Engineer: The target is the tail terminator from Microbacterium: MDDATLTKTICAALGRIPGWIWDENAEYPPDRIGVYYGAIPDKPDRAVGVRMYSIPVDDENTERIRRVQARIRGSRHDRADADRLATITRAVLVAMLPPAGISEILFYSTGDLGSDNNQREQRTENFTVSLDNQESAS

The starting minibinder has 85 residues: MEERLAKLLSKNLKQELKNALRVLLDGDPESNEEAIEEIIELAVEILKEYSDVNKEISKYAEKFQKSEDPFEIPISFIVFVITQV

In silico complex, binder last:
């Protein structure tokens, strides 16, 4: 499974949460929590961007291990909202039945990014993804 | 083969799950404990009824038995249940 497919698989899982949206081909309604591949745009306020990030190359199992980051932004003037979104993001990704090609997703760390210029709290939730040992798919 | 879970569950149960999740997403932090307790109660009902006839629900039942954190597994499970259209 390549990085783009893994990232989109995770985006799709988050987009199935009621009130959340993942759609590569549409502009999102402002009352939804937007899921994005990579960078999060200025709108909607409540958003989650999913990206792969650098993996140290000194581990023998680096081909099976991926680091995935969810960058989370909450609504304006509501510090708790980023925490609410982060809690649901962790719950879904860690406890869901793994999608095809994924053996396991583990929560790894949280990063605090503070508020932006519009008083929206931001944070990261970081995960380790273990891929299946399938060396060839037909 | 196993049918879609949405065909097996009542519309009222699905709506109750959505409402409880909405409290976690949009409600006051003071309401979180009550919302998760409701989610757990509804989840237990679904597990009792469908674990023997749905393999995904059976796998979630195993997760519930092995859980040291009763928060993440219940939330992930109801999202799974709600999305089985």
């Amino acid at each position: 499974m390549d990085d783009a497919t893994l990232t989109k698989t995770i985006c799709a899982a988050l987009g199935r949460i009621p009130g959340w949206i993942w759609d590569e081909n549409a502009e999102y309604p402002p009352d939804r929590i937007g899921v994005y591949y990579g960078a999060i745009p200025d709108k909607p306020d409540r958003a989650v961007g999913v990206r792969m990030y650098s993996i140290p190359v000194d581990d023998e199992n680096t081909e099976r291990i991926r680091r995935v980051q969810a960058r989370i932004r909450g609504s304006r003037h509501d510090r708790a909202d980023a925490d609410r979104l982060a809690t649901i993001t962790r719950a879904v990704l860690v406890a869901m039945l793994p999608p095809a090609g994924i053996s396991e997703i583990l929560f790894y760390s949280t990063g605090d990014l503070g508020s932006d210029n519009n008083q929206r709290e931001q944070r990261t939730e970081n995960f380790t993804v273990s891929l299946d040992n399938q060396e060839s798919a037909s | 083969m196993e049918e879609r879970l949405a065909k097996l569950l009542s519309k009222n149960l699905k709506q109750e799950l959505k409402n409880a999740l909405r409290v976690l997403l949009d409600g006051d932090p003071e309401s979180n404990e009550e919302a998760i307790e409701e989610i757990i109660e509804l989840a237990v009902e679904i597990l009792k009824e469908y674990s023997d006839v749905n393999k995904e629900i059976s796998k979630y039942a195993e997760k519930f038995q092995k859980s040291e954190d009763p928060f993440e597994i219940p939330i992930s499970f109801i999202v799974f249940v709600i999305t089985q259209v």

Where do they meet?

Analyst: Binder helix 4 lies along target T87, I88, A91 and A95, reaching R16, I17 and P18. Helix 3 covers the target loop at M96 and L97, while helix 1 meets target P18, R46, R84 and I88. All structures and binding effects here are computed predictions, not laboratory measurements.

Engineer: What do the binder changes E72A and S76G do?

Analyst: They are expected to hurt badly. In helix 4, E72 rests on target A91, and S76 hydrogen-bonds to the target's M96 backbone. Glycine cannot make that side-chain bond and may loosen the helix. The variant has no reliable placement on the target.

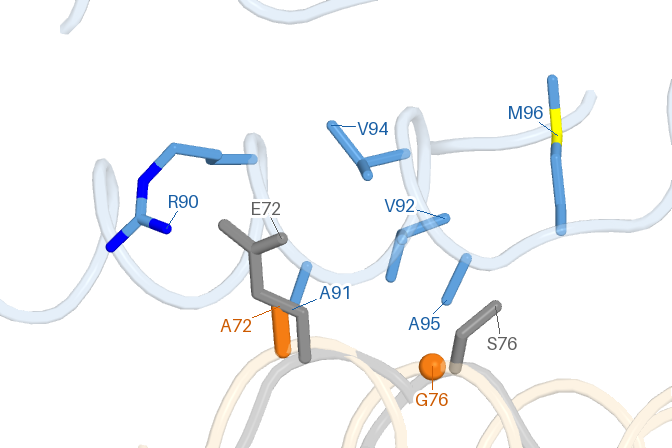
E72A and S76G near target A91, A95 and M96, with old side chains gray, new ones orange and target residues blue. Each close-up shows one of several predicted models, with close polar atoms joined by dashes; the text follows the consensus of the predictions, so the two can differ.

Engineer: And F71L with E72R?

Analyst: This pair should also hurt greatly. F71, in a loop, touches target T87. Losing its ring while reversing the neighboring charge may disturb that patch, though the new contacts are uncertain.

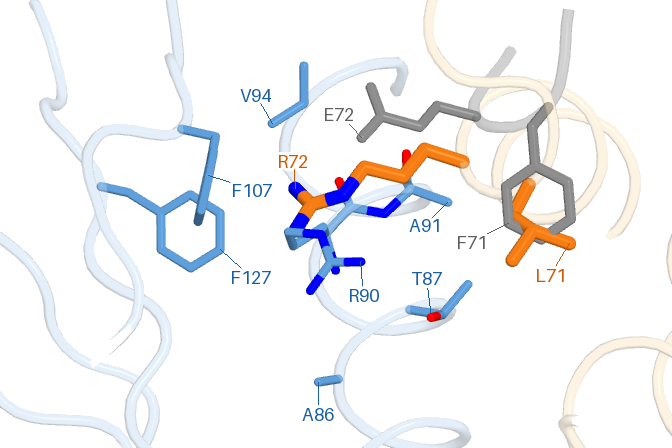
F71L and E72R, overlaid on the earlier pose, near target T87, R90 and A91.

Engineer: What about L25W and K59W?

Analyst: They are predicted to hurt severely. L25 in helix 1 sits against target I88, its backbone bonding to target R46 and R84; K59 in helix 3 lies on target L97. Tryptophans may be too bulky, and no clear docking emerges.

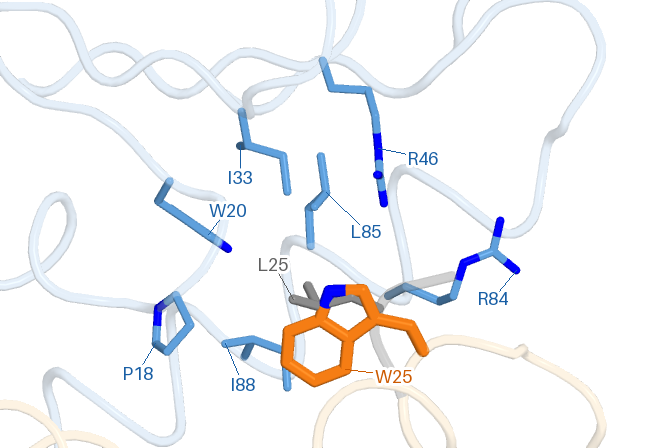
L25W on the earlier pose, near target R46, R84 and I88.

Engineer: How does L25S with F71Y fare?

Analyst: Expect it to hurt greatly, leaving the binder's position unresolved. Serine removes most of the nonpolar surface facing target I88, and tyrosine adds a hydroxyl to the ring that met target T87. Either could matter.

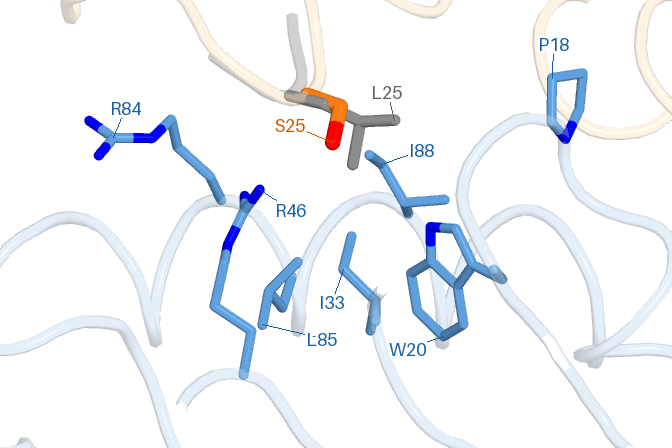
L25S near target W20, I33 and I88.

Engineer: Suppose E56K, K63I and I82M come together.

Analyst: The prediction is that they hurt a lot. E56 and K63 in helix 3 flank target L97, and I82 in helix 4 touches target P18. Without a trustworthy complex, contacts cannot identify the cause.

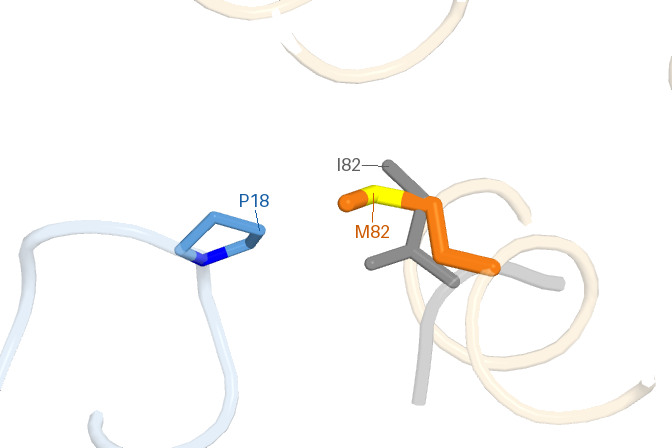
I82M on the earlier pose, beside target P18.

Engineer: What about K59R and T83S?

Analyst: These are expected to help, making this variant the best design so far. R59 still lies on target L97, and S83 in helix 4 still meets target R16. Arginine keeps the charge and serine the hydroxyl; the unchanged partners do not explain the gain.

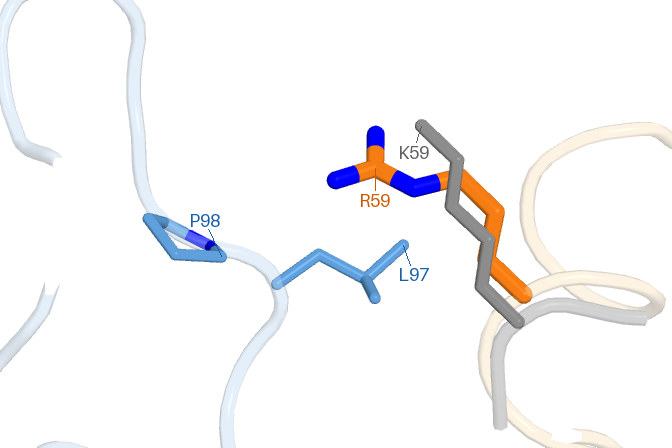
K59R beside target L97 and P98.

Engineer: With those carried forward, what do K63R and E72Y do?

Analyst: They should hurt considerably. Beforehand, K63 touches target A95 and E72 target A91. Larger groups may fit poorly over these alanines, but no dependable arrangement is available to confirm it.

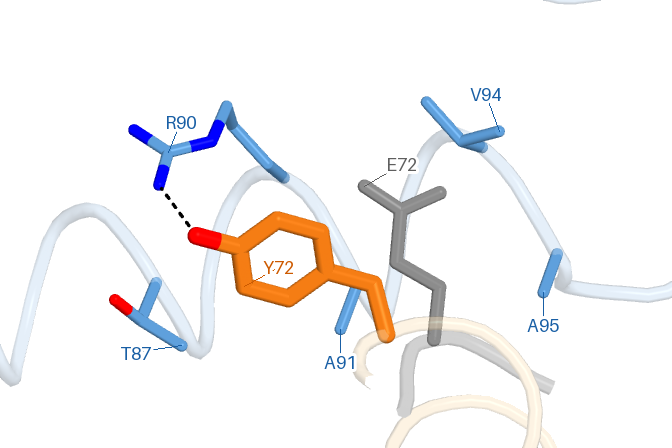
E72Y near target A91, V94 and A95.

Engineer: And Y60L, K63M and V79I?

Analyst: This set is predicted to hurt badly, with uncertain docking. Y60 in helix 3 covers target M96 and L97 and hydrogen-bonds to the latter's backbone, which a leucine side chain cannot do. K63 also loses its charge, and V79 in helix 4 grows where it meets target I17 and V92.

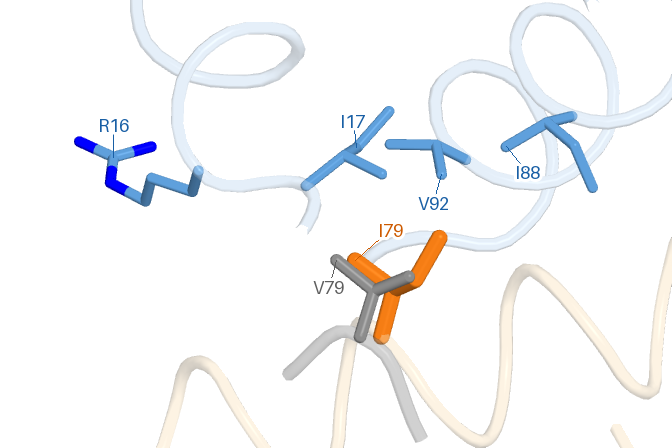
V79I on the earlier pose, near target I17 and V92.

Engineer: How does L21Y with E56D fare?

Analyst: It is expected to help greatly, and both changes join the best design so far. In helix 1, Y21 keeps leucine's contact with target P18 and adds a hydrogen bond to its backbone, while D56 stays on target L97. Binder L25 shifts from target W20 to I33, binder Y60 loses its hydrogen bond, and binder I75 leaves target I88. A ring against proline, anchored by a hydroxyl, plausibly drives the gain, though neither change is tested alone.

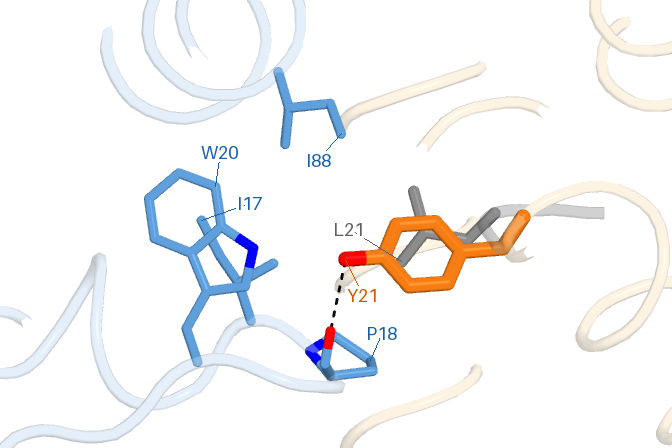
L21Y near target I17, P18 and W20.

Engineer: From there, what about G27K and R59V?

Analyst: Expect them to hurt severely. The backbone of loop residue G27 bonds to target R84, perhaps in a shape that favors glycine, and valine may fall short of target L97, which R59 reaches. The binder finds no convincing position.

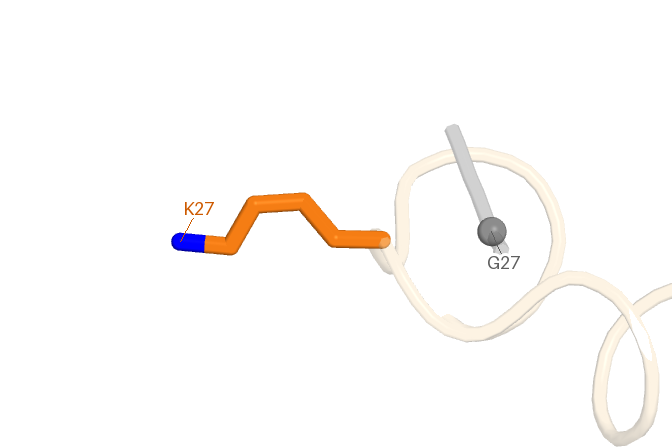
G27K on the earlier pose, with no target residue close enough to draw.

Engineer: And Y21W with L25M?

Analyst: This variant is predicted to hurt, though less drastically. W21 retains the packing and backbone bond at target P18 and adds target I17 and I88. M25 trades target I33 and I88 for W20 and gains a backbone bond to target R84, while binder Y60 regains its hydrogen bond. The added contacts may not make up for leucine's lost fit.

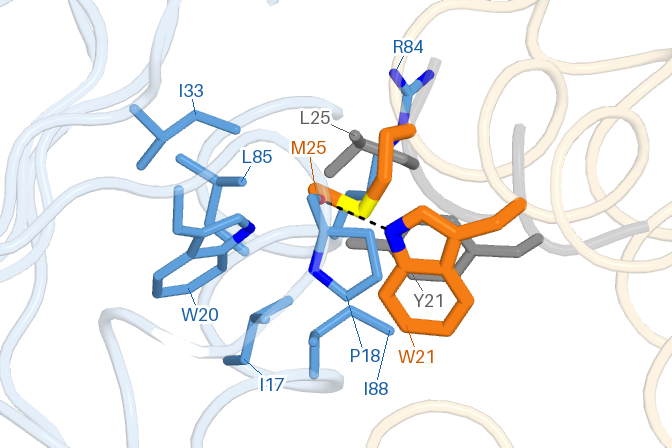
Y21W and L25M near target P18, W20, I33 and I88.

Engineer: What do P29Y and Y60H do?

Analyst: They should hurt greatly, and the modelled complex is unreliable. P29 in helix 2 only grazes target A80 and R84, whereas Y60 covers target M96 and L97. Smaller, more polar histidine may suit that greasy loop poorly, although replacing proline could matter too.

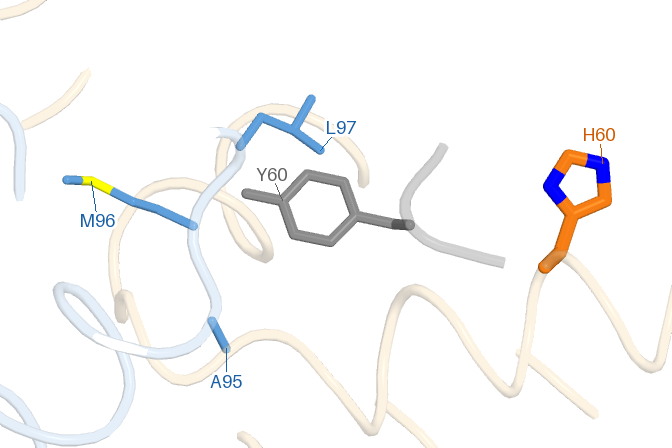
Y60H on the earlier pose, near target M96 and L97.

Engineer: Suppose Y21K accompanies L25D.

Analyst: That is expected to hurt badly. Charges replace the ring on target P18 and the leucine against target I33 and I88. Burying them is probably costly, which would fit the lack of a clear binding mode.

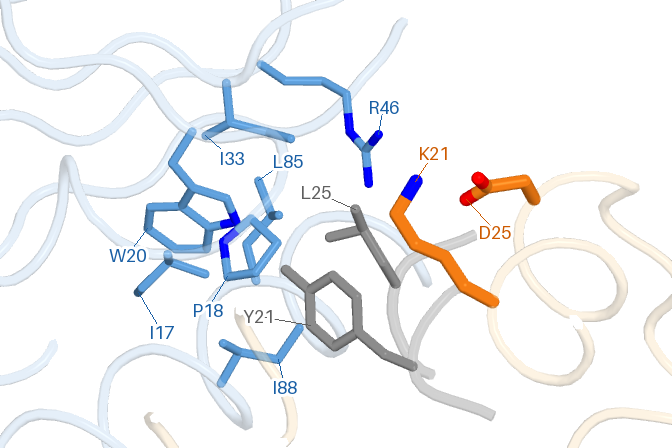
Y21K and L25D on the earlier pose, near target P18, I33 and I88.

Engineer: What about R59K, I75V and S83P?

Analyst: Together they are predicted to hurt a lot, leaving no credible placement. Lysine restores the starting residue by target L97, and valine trims a helix 4 side chain resting on target A91. S83 only brushes target R16 and P18, but proline there could distort the helix end.

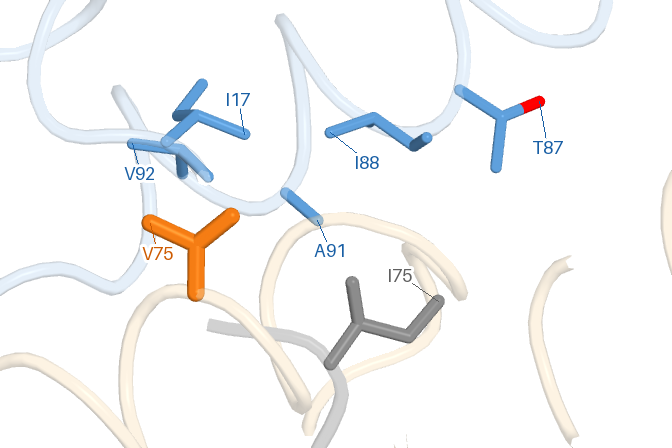
I75V on the earlier pose, near target I88 and A91.

Engineer: And L25W with G27D?

Analyst: These should hurt severely, and the new contacts are unresolved. Tryptophan may crowd leucine's place by target I33 and I88, while aspartate may strain the loop that bonds to target R84.

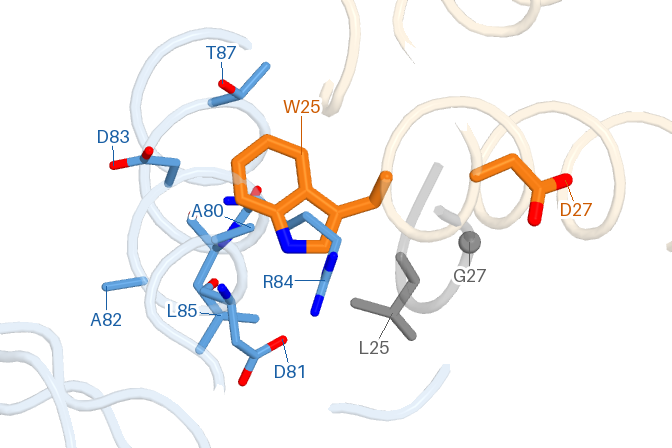
L25W and G27D on the earlier pose, near target D81, R84 and L85.

Engineer: How do E72Q, S76A and I82L fare?

Analyst: They are expected to help, and all three enter the best design so far. Q72 keeps target A91 and adds V94. A76 stays on target A95 but gives up serine's bond to target M96, and L82 remains on target P18. Binder Y60 recovers its bond to the target's L97 backbone. Broader packing and alanine's preference for helices may both contribute.

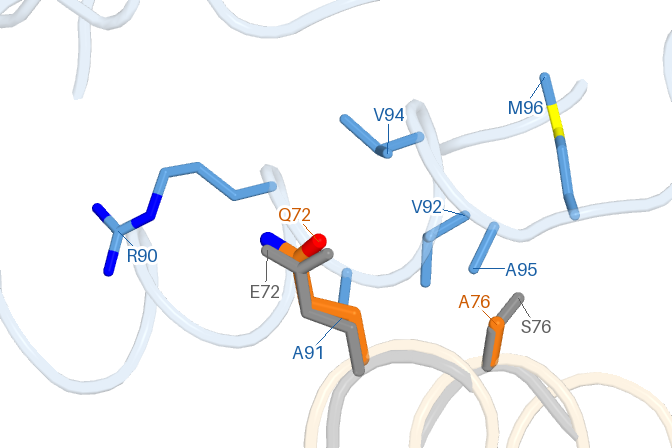
E72Q and S76A near target A91, V94 and A95.

Engineer: On that design, what do D26N, I73W and V79G do?

Analyst: Expect them to hurt greatly. Asparagine cannot keep the salt bridge from D26 in helix 1 to target R46, tryptophan adds bulk where I73 meets target A95, and glycine removes the side chain facing target I17 and V92. Any of these might explain the uncertain docking.

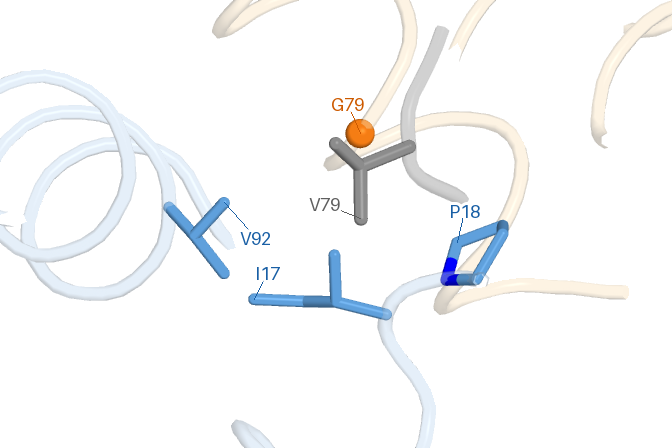
V79G near target I17, P18 and V92.

Engineer: What about R59M and A76F?

Analyst: The pair is predicted to hurt badly, with no settled position. Methionine removes the charge beside target L97, and a ring replacing A76 may push helix 4 away from target A95.

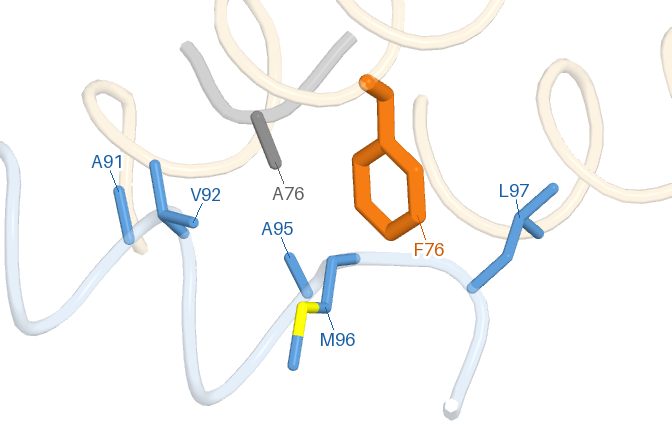
A76F on the earlier pose, near target V92, A95 and M96.

Engineer: And L25V, A76I and L82Y?

Analyst: They should hurt considerably. Valine shortens the reach toward target I33 and I88, while the other changes add bulk at target A95 and P18. The complex is too uncertain to show which matters.

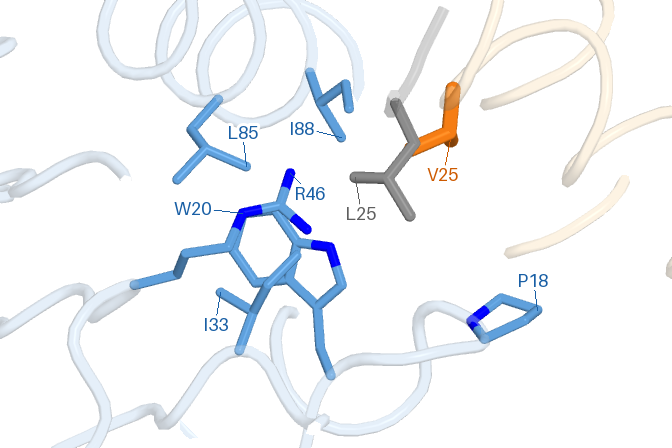
L25V near target I33, R46 and I88.

Engineer: Which design comes out best overall?

Analyst: The one carrying L21Y, E56D, K59R, E72Q, S76A, I82L and T83S, predicted to bind far better than the start: MEERLAKLLSKNLKQELKNAYRVLLDGDPESNEEAIEEIIELAVEILKEYSDVNKDISRYAEKFQKSEDPFQIPIAFIVFVLSQV

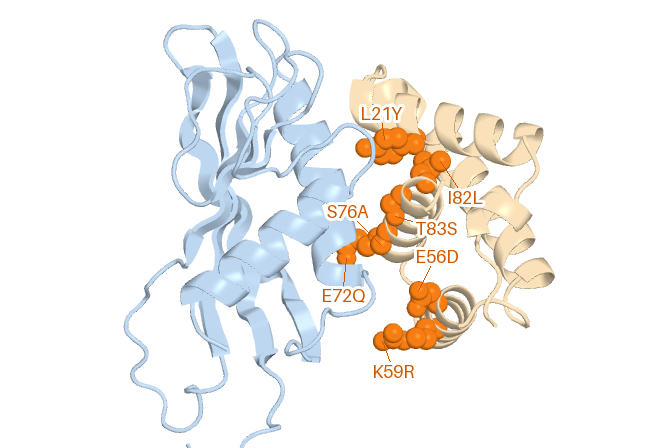
The final complex, with the target pale blue, the binder pale orange and side chains that differ from the start as orange spheres.

Engineer: So what does this target want from a binder?

Analyst: The predictions favor closely fitted nonpolar contacts with a few polar anchors. Around helix 1, that means tyrosine at 21 on target P18, leucine at 25 against target I33 and I88, aspartate at 26 for target R46, and glycine at 27 by target R84. In helix 3, they favor Y60 over target M96 and L97, with D56 and R59 alongside. Helix 4 does best with neutral Q72, small A76 against target A95, and medium aliphatic side chains at 73, 75, 79 and 82.

They disfavor variants that replace binder L25 or Y60, put bulk at 76, or bring glycine or proline into helix 4. Since every variant combines changes, each single-position preference remains an inference.